The target was a polymerase beta nucleotidyltransferase domain-containing protein from the Parcubacteria group. Its site comprised a largely hydrophobic helical stretch near the C terminus and a neighbouring patch of loop and helix residues.

Target sequence: MSSIQQKKLPEQELQRLGVDAVYLFGSQAEGVAGEASDIDVGILLKTPIPKPESVTSIYHALFNILSDSFDMSNFRTIDIVFLDRAPLELCFDVIQHGIVLYESSQTIRTEFEERVAALYRDFQPILKQFNEAVLEKI

Starting minibinder, 87 residues: SMSEEEIDEMEELLEEAEYLLNEGLISPEERVEIGEKLLEAVNKIDVDFSEEDKAAILEAYRETKRLGMNSPRGMAFVFRAFVKALR

Predicted complex (target, then binder):
């Protein structure tokens, strides 16, 4: 259990909310957090959020669950990221350096991580070609 | 050279890409697809830019590298400089 986590996440509530994975990432996961460092949490949902207003209710439920489980001293805040809508580079960082705090199924989490890794690797040649094209056109 | 129609299409692509990437409501797959479209668009550019326009585009490119914007959003940032130069 990470030093920032004071108790185990409530697995039945996370399942009810449709959460397939919870990752701790950023400075807390990498062991370089200062006393006031924020807590970065990545959430994989079974069903991607379709609209911004739908985010509000699940965000508040997750914030309450997470704030009950983490050490919130030193004016720490929790930054929640929904991985199904996050930038690809952030998702890749989360799967590479994050700590899994909860998963509904190892198969579901592993398939997500393989999908992200494949997309990230597929994107690299696109970026390389774009950079080359920019320099060729000027 | 490029027709006004082709330039309008570039501007429309830029506006759509910026909207989708800034709203944050699209999947990782959709973000990669936008990157592919931006690459295809730059490849279609056929203009002898002025030295002033080249410098502006190069500065936008260098800014994305300084900021570590290795993403479709960073590509859109550079593409915006191209669209400005095409006007």
């Amino acid at each position: 259990m990470s030093s920032i986590q004071q108790k185990k996440l409530p697995e039945q509530e996370l399942q009810r909310l449709g959460v397939d994975a919870v990752y701790l990432f950023g400075s807390q996961a990498e062991g370089v957090a200062g006393e006031a460092s924020d807590i970065d949490v990545g959430i994989l949902l079974k069903t991607p959020i379709p609209k911004p207003e739908s985010v509000t209710s699940i965000y508040h439920a997750l914030f309450n669950i997470l704030s009950d489980s983490f050490d919130m001293s030193n004016f720490r805040t929790i930054d929640i990221v929904f991985l199904d809508r996050a930038p690809l580079e952030l998702c890749f960082d989360v799967i590479q350096h994050g700590i899994v705090l909860y998963e509904s199924s190892q198969t579901i989490r592993t398939e997500f991580e393989e999908r992200v890794a494949a997309l990230y690797r597929d994107f690299q040649p696109i970026l390389k070609q774009f950079n080359e094209a920019v320099l060729e056109k000027i | 050279s490029m027709s006004e129609e082709e330039i309008d299409e570039m501007e429309e692509l830029l506006e759509e890409a910026e909207y989708l990437l800034n709203e944050g409501l699209i999947s990782p797959e959709e973000r990669v697809e936008i990157g592919e479209k931006l690459l295809e668009a730059v490849n279609k550019i056929d203009v002898d830019f002025s030295e002033e326009d080249k410098a502006a585009i190069l500065e936008a490119y260098r800014e994305t590298k300084r900021l570590g914007m290795n993403s479709p959003r960073g590509m859109a940032f550079v593409f915006r400089a191209f669209v400005k130069a095409l006007r």

Each design was made from, and compared with, the best one so far, termed the current lead. All structures and binding outcomes were predicted by computation, and none was measured.

## Design 1: N43E + L58V

The N43E + L58V variant was predicted to be far less able to bind than the starting design. In binder helix 2, Glu43 kept the backbone hydrogen bond that Asn43 made with target Lys137, and in helix 3, Val58 rested against target Ile138 as Leu58 had. These unchanged contacts did not explain the large loss, and neither change was tested alone.

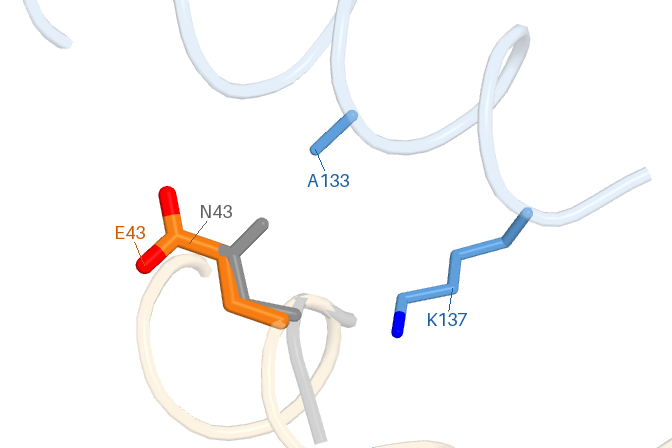
Close-up of N43E with target Ala133 and Lys137, showing the old side chain in gray, the new one in orange and target residues in blue. Each close-up shows one of several predicted models, with close polar atoms joined by dashes; a bond that most other predictions lack is treated as absent in the text.

## Design 2: G24E + L39Y

G24E + L39Y was computed to be binding-neutral. Binder loop position 24 only grazed target Arg85, whether as glycine or glutamate. Tyr39 retained the leucine's packing against target Gln129 and Phe130 and also reached Ala133, suggesting room for an aromatic ring. The starting design remained the current lead.

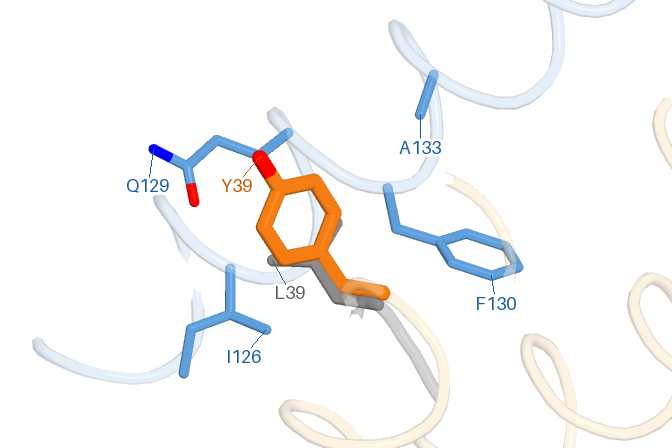
Close-up of L39Y with target Ile126, Gln129, Phe130 and Ala133.

## Design 3: S3T + S27T

S3T + S27T appeared inconsequential for predicted binding and was not kept. Binder position 3 had no consistent contact with the target, and Thr27 gave up the serine's faint contact with target Asp84 and Arg85. Conservative changes at such peripheral loop positions probably had little to disturb.

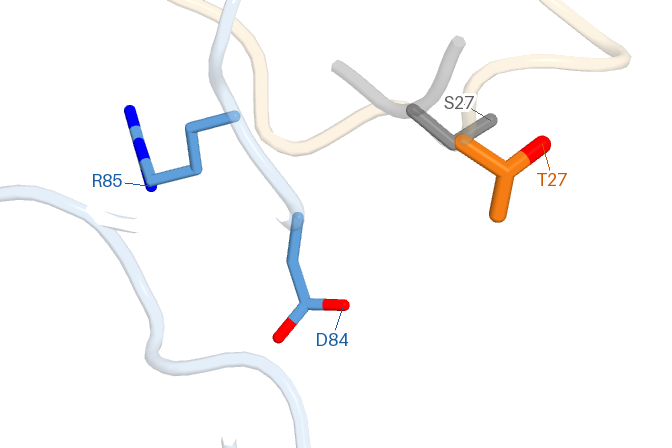
Close-up of S27T with target Asp84 and Arg85.

## Design 4: L38I + N70D

For L38I + N70D, the modelled affinity held steady. Binder Ile38 settled against target Phe130, which Leu38 had only brushed, while Asp70 lay against target Leu127 like the similarly shaped asparagine. Binder Met75 lost its own contact with Leu127. These small shifts may have offset one another, and the pair was not retained.

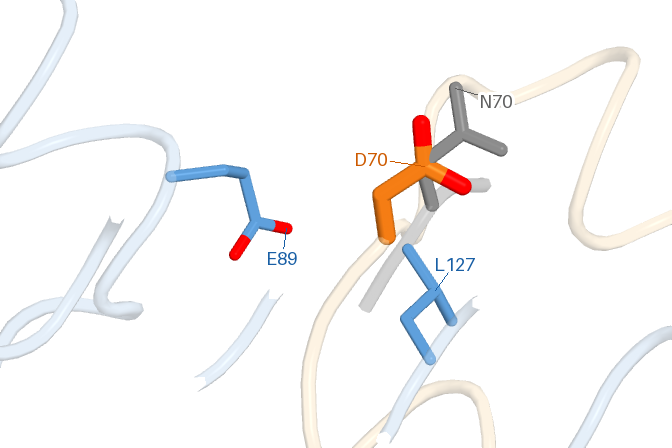
Close-up of N70D with target Glu89 and Leu127.

## Design 5: L25Q + P28L

L25Q + P28L was predicted to leave the binder better able to bind, and this design became the current lead. Binder Leu25 had packed against target Pro52 and formed a backbone hydrogen bond with Arg85, whereas Gln25 only skimmed Ile49 and Arg85. In helix 2, Pro28 had made glancing contacts with target Asp84, Ala86, Leu88, Arg115 and Leu119, while Leu28 packed against Cys91. The longer hydrophobic side chain plausibly filled this patch better, although its effect was not separated from that of L25Q.

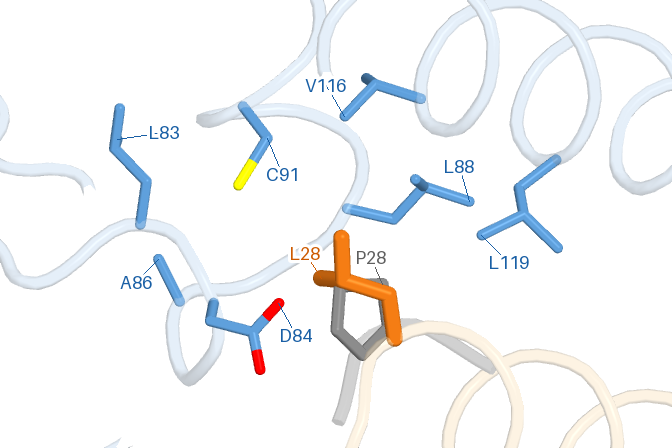
Close-up of P28L with target residues including Ala86, Leu88, Cys91 and Leu119.

## Design 6: E29I + F49Q

E29I + F49Q was a loss for computed binding and was set aside. Binder Ile29 still met target Leu119 but could not replace the salt bridge between Glu29 and target Arg115. Gln49 lost the phenylalanine's marginal contact with target Lys137. Elsewhere, binder Leu28 gained packing against target Leu88, and binder Phe82 parted from Ile138. The missing charge pair was a likely cause, though not an isolated one.

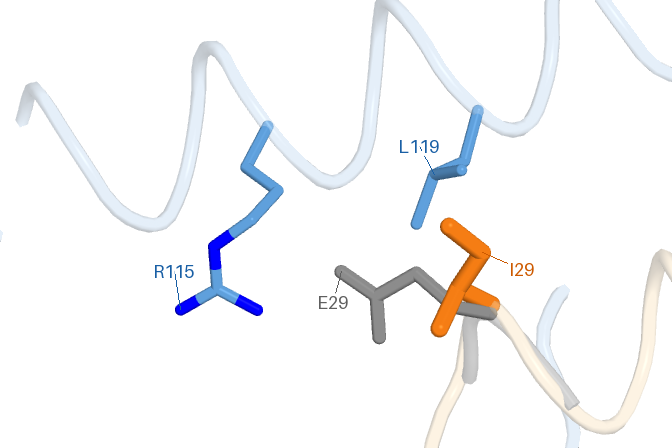
Close-up of E29I with target Arg115 and Leu119.

## Design 7: R31E

R31E appeared beneficial to predicted binding and joined L25Q + P28L in the current lead. Binder Arg31 had hydrogen-bonded to the backbone of target Arg85 and Ala86 and leaned on Pro87. Glu31 instead bonded to the Leu88 backbone and packed against both Pro87 and Leu88, and binder Leu28 also gained contact with Leu88. A carboxylate can accept a hydrogen bond from a backbone amide, and this fit seemed to outweigh any repulsion from nearby target Glu89.

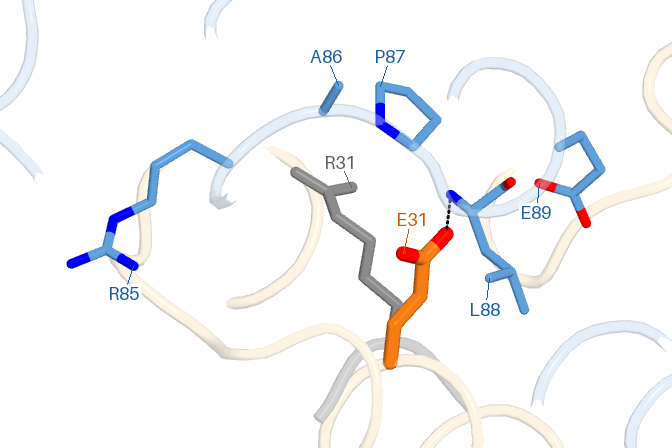
Close-up of R31E with target Arg85, Ala86, Pro87, Leu88 and Glu89.

## Design 8: E29Q + E36L

With E29Q + E36L, the expected affinity declined, so the current lead stood. Binder Gln29 preserved the glutamate's shape and its contact with target Leu119, but lacked the charge for a salt bridge with Arg115. Leu36 lay against target Ile126, as Glu36 had. Together with design 6, this suggested that the negative charge at position 29 mattered, although both designs carried a second change.

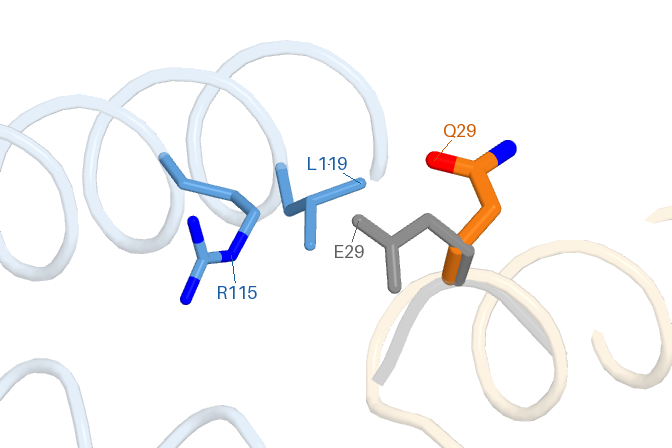
Close-up of E29Q with target Arg115 and Leu119.

## Design 9: E31M

The E31M variant was modelled as less able to bind. Binder Met31 rested on target Arg85, giving up the glutamate's packing against Pro87 and Leu88 and its hydrogen bond to the Leu88 backbone. Since arginine and methionine both fared worse than glutamate, a long side chain alone seemed insufficient without a good hydrogen-bond acceptor. Glu31 was retained.

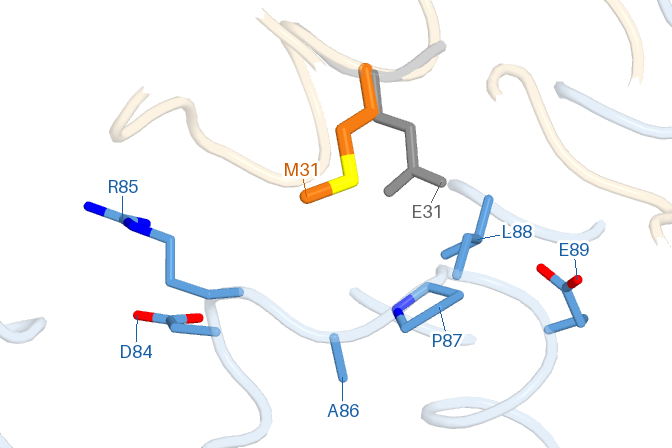
Close-up of E31M with the target segment from Asp84 to Glu89.

## Design 10: I45D

I45D was neutral for predicted binding and was not adopted. This binder loop residue hydrogen-bonded to target Lys137 through its backbone, which presumably explained why a very different side chain could serve. Binder Asn43 lost its own bond to Lys137, and binder Val42 and Tyr61 lost packing against target Ala133 and Val134, respectively, without evident net cost.

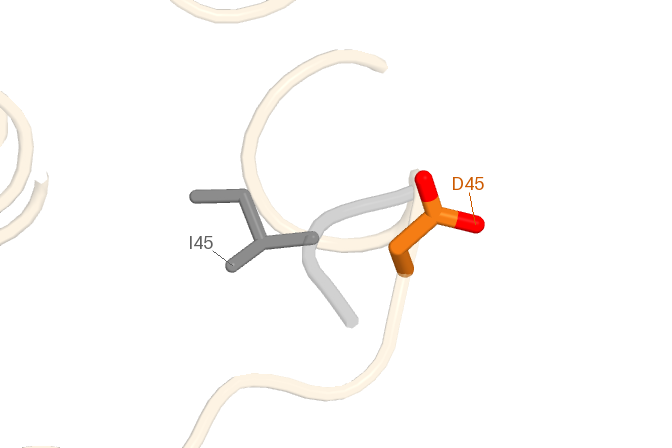
Close-up of I45D, with no target residue near enough to be drawn.

## Design 11: Y61W + M75R

Y61W + M75R appeared detrimental to modelled binding and was dropped. Binder Tyr61 had spanned target Asn131, Val134 and Leu135, whereas the bulkier Trp61 engaged only Asn131, by packing and a hydrogen bond. In helix 4, Arg75 kept the methionine's contacts with target Leu127 and Phe130 but lost Phe123, and placed a charge against a hydrophobic surface.

Other binder residues also lost target partners: Leu28 left Leu88, Val78 left Val134, and Lys65 no longer bonded to Asn131. Binder Arg73 came near the like charge of target Lys51. Either the larger ring or the new charge could have caused this disruption.

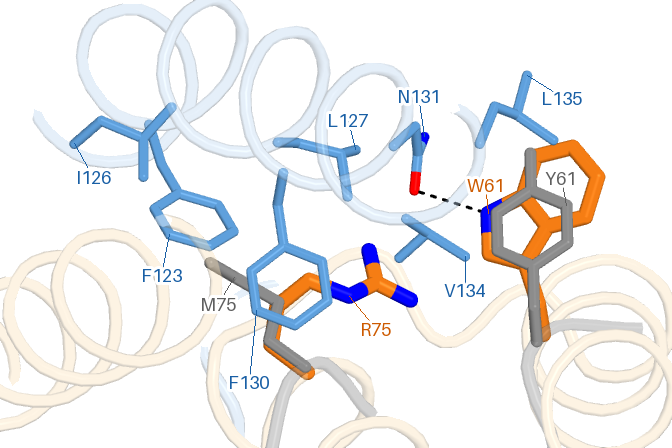
Close-up of Y61W + M75R with target residues including Phe123, Leu127, Phe130, Asn131, Val134 and Leu135.

## Design 12: Y61F

For Y61F, the computed affinity stayed about the same. Binder Phe61 covered target Asn131, Val134 and Leu135 just as tyrosine had, implying that the ring supplied the contact and the hydroxyl was dispensable. The current lead kept Tyr61.

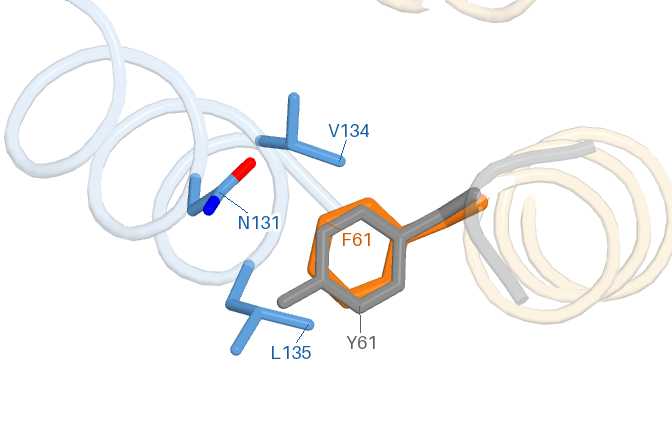
Close-up of Y61F with target Asn131, Val134 and Leu135.

## Design 13: S71L + V78L

The S71L + V78L variant was expected to bind about as well as the current lead and did not replace it. Binder Leu71 kept the serine's contact with target Glu89 and extended to Phe123 and Leu127, while Leu78 matched the valine's packing against Phe130 and Val134. Binder Val32 gained target Phe123, but binder Tyr61 lost Val134 and binder Lys65 lost its bond to Asn131. The added hydrophobic contact may have been cancelled by these losses.

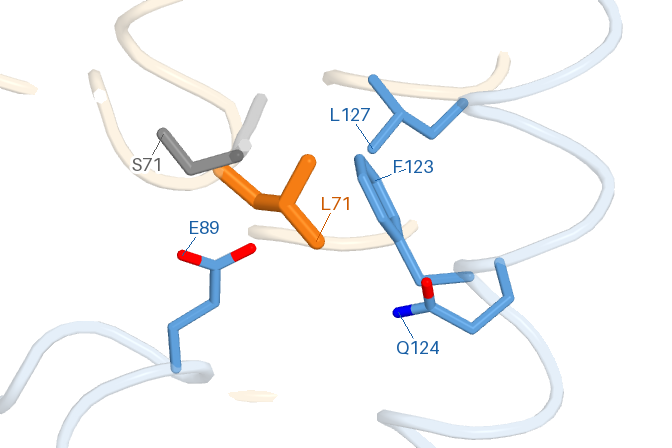
Close-up of S71L with target Glu89, Phe123, Gln124 and Leu127.

## Design 14: I26A + P72A

I26A + P72A was a gain for predicted binding, and both changes entered the current lead. Binder Ala26 stayed in light contact with target Asp84 and Arg85, and Ala72 sat against Phe123 as the proline had. Binder Val32 gained packing against target Phe123, while binder Leu28 lost Leu119. The smaller side chains may have let the helices settle differently, but the contacts neither clearly explained the gain nor assigned it to one change.

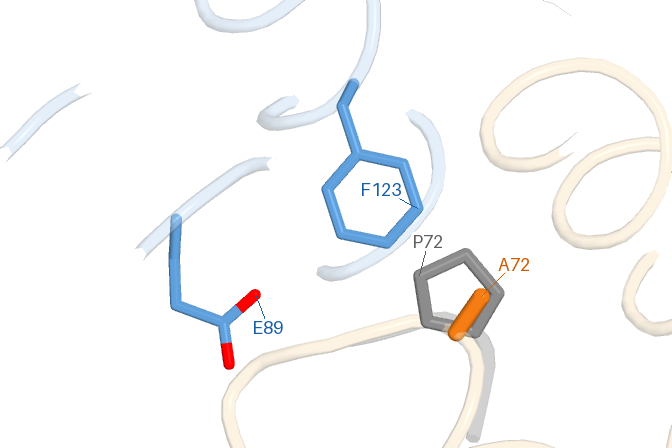
Close-up of P72A with target Glu89 and Phe123.

## Design 15: G35A + E36R

G35A + E36R appeared to matter little for computed binding and was not carried forward. The new methyl group of binder Ala35 reached target Phe123, which glycine had scarcely met, but binder Val32 and Ala72 lost contact with that ring. Arg36 lay against target Ile126 as glutamate had, suggesting that this contact relied on the aliphatic part of the side chain more than its charge.

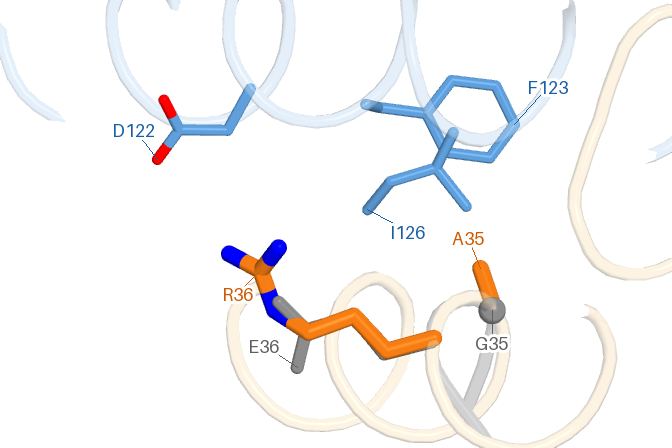
Close-up of G35A + E36R with target Asp122, Phe123 and Ile126.

## Design 16: F82Y

For F82Y, the predicted affinity held level, and the current lead was unchanged. Binder Tyr82 preserved the phenylalanine's packing against target Val134, Lys137 and Ile138 and added a hydrogen bond to the Val134 backbone. That bond may only have repaid the cost of removing water from the hydroxyl.

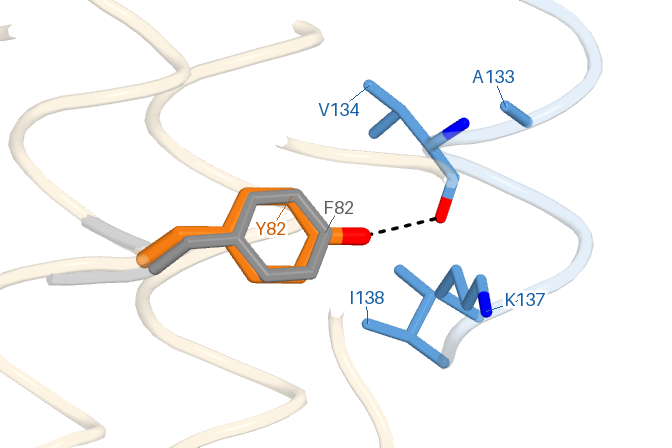
Close-up of F82Y with target Ala133, Val134, Lys137 and Ile138.

## Final design and target preferences

Design 14 was the best overall, carrying L25Q + I26A + P28L + R31E + P72A. It was predicted to bind far better than the starting design, and its interface was modelled with confidence.

Final sequence: SMSEEEIDEMEELLEEAEYLLNEGQASLEEEVEIGEKLLEAVNKIDVDFSEEDKAAILEAYRETKRLGMNSARGMAFVFRAFVKALR

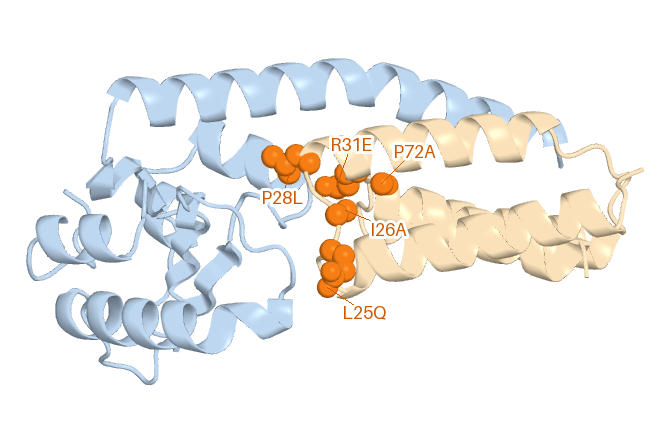
The whole final complex, with the target in pale blue, the binder in pale orange and side chains that differ from the start as orange spheres.

The predictions favored a largely hydrophobic binder face along target Phe123, Ile126, Leu127, Phe130, Val134 and Ile138. This face came from Val32, Leu39 and Val42 in helix 2, Ile57, Leu58 and Tyr61 in helix 3, and Ala72, Met75, Val78 and Phe82 in helix 4. Phenylalanine and tyrosine served about equally at positions 61 and 82, and designs that added bulk to this face brought no gain.

At the neighbouring patch, the predictions favored glutamate at binder position 31, bonded to the target Leu88 backbone, over arginine or methionine. On the weaker evidence of paired changes, they also favored an acidic residue at 29 opposite target Arg115, leucine at 28 against target Leu88 and Cys91 together with glutamine at 25, and alanines at 26 and 72. They argued against the pairs that removed the charge at 29, against tryptophan at 61 combined with arginine at 75, and most strongly against N43E + L58V.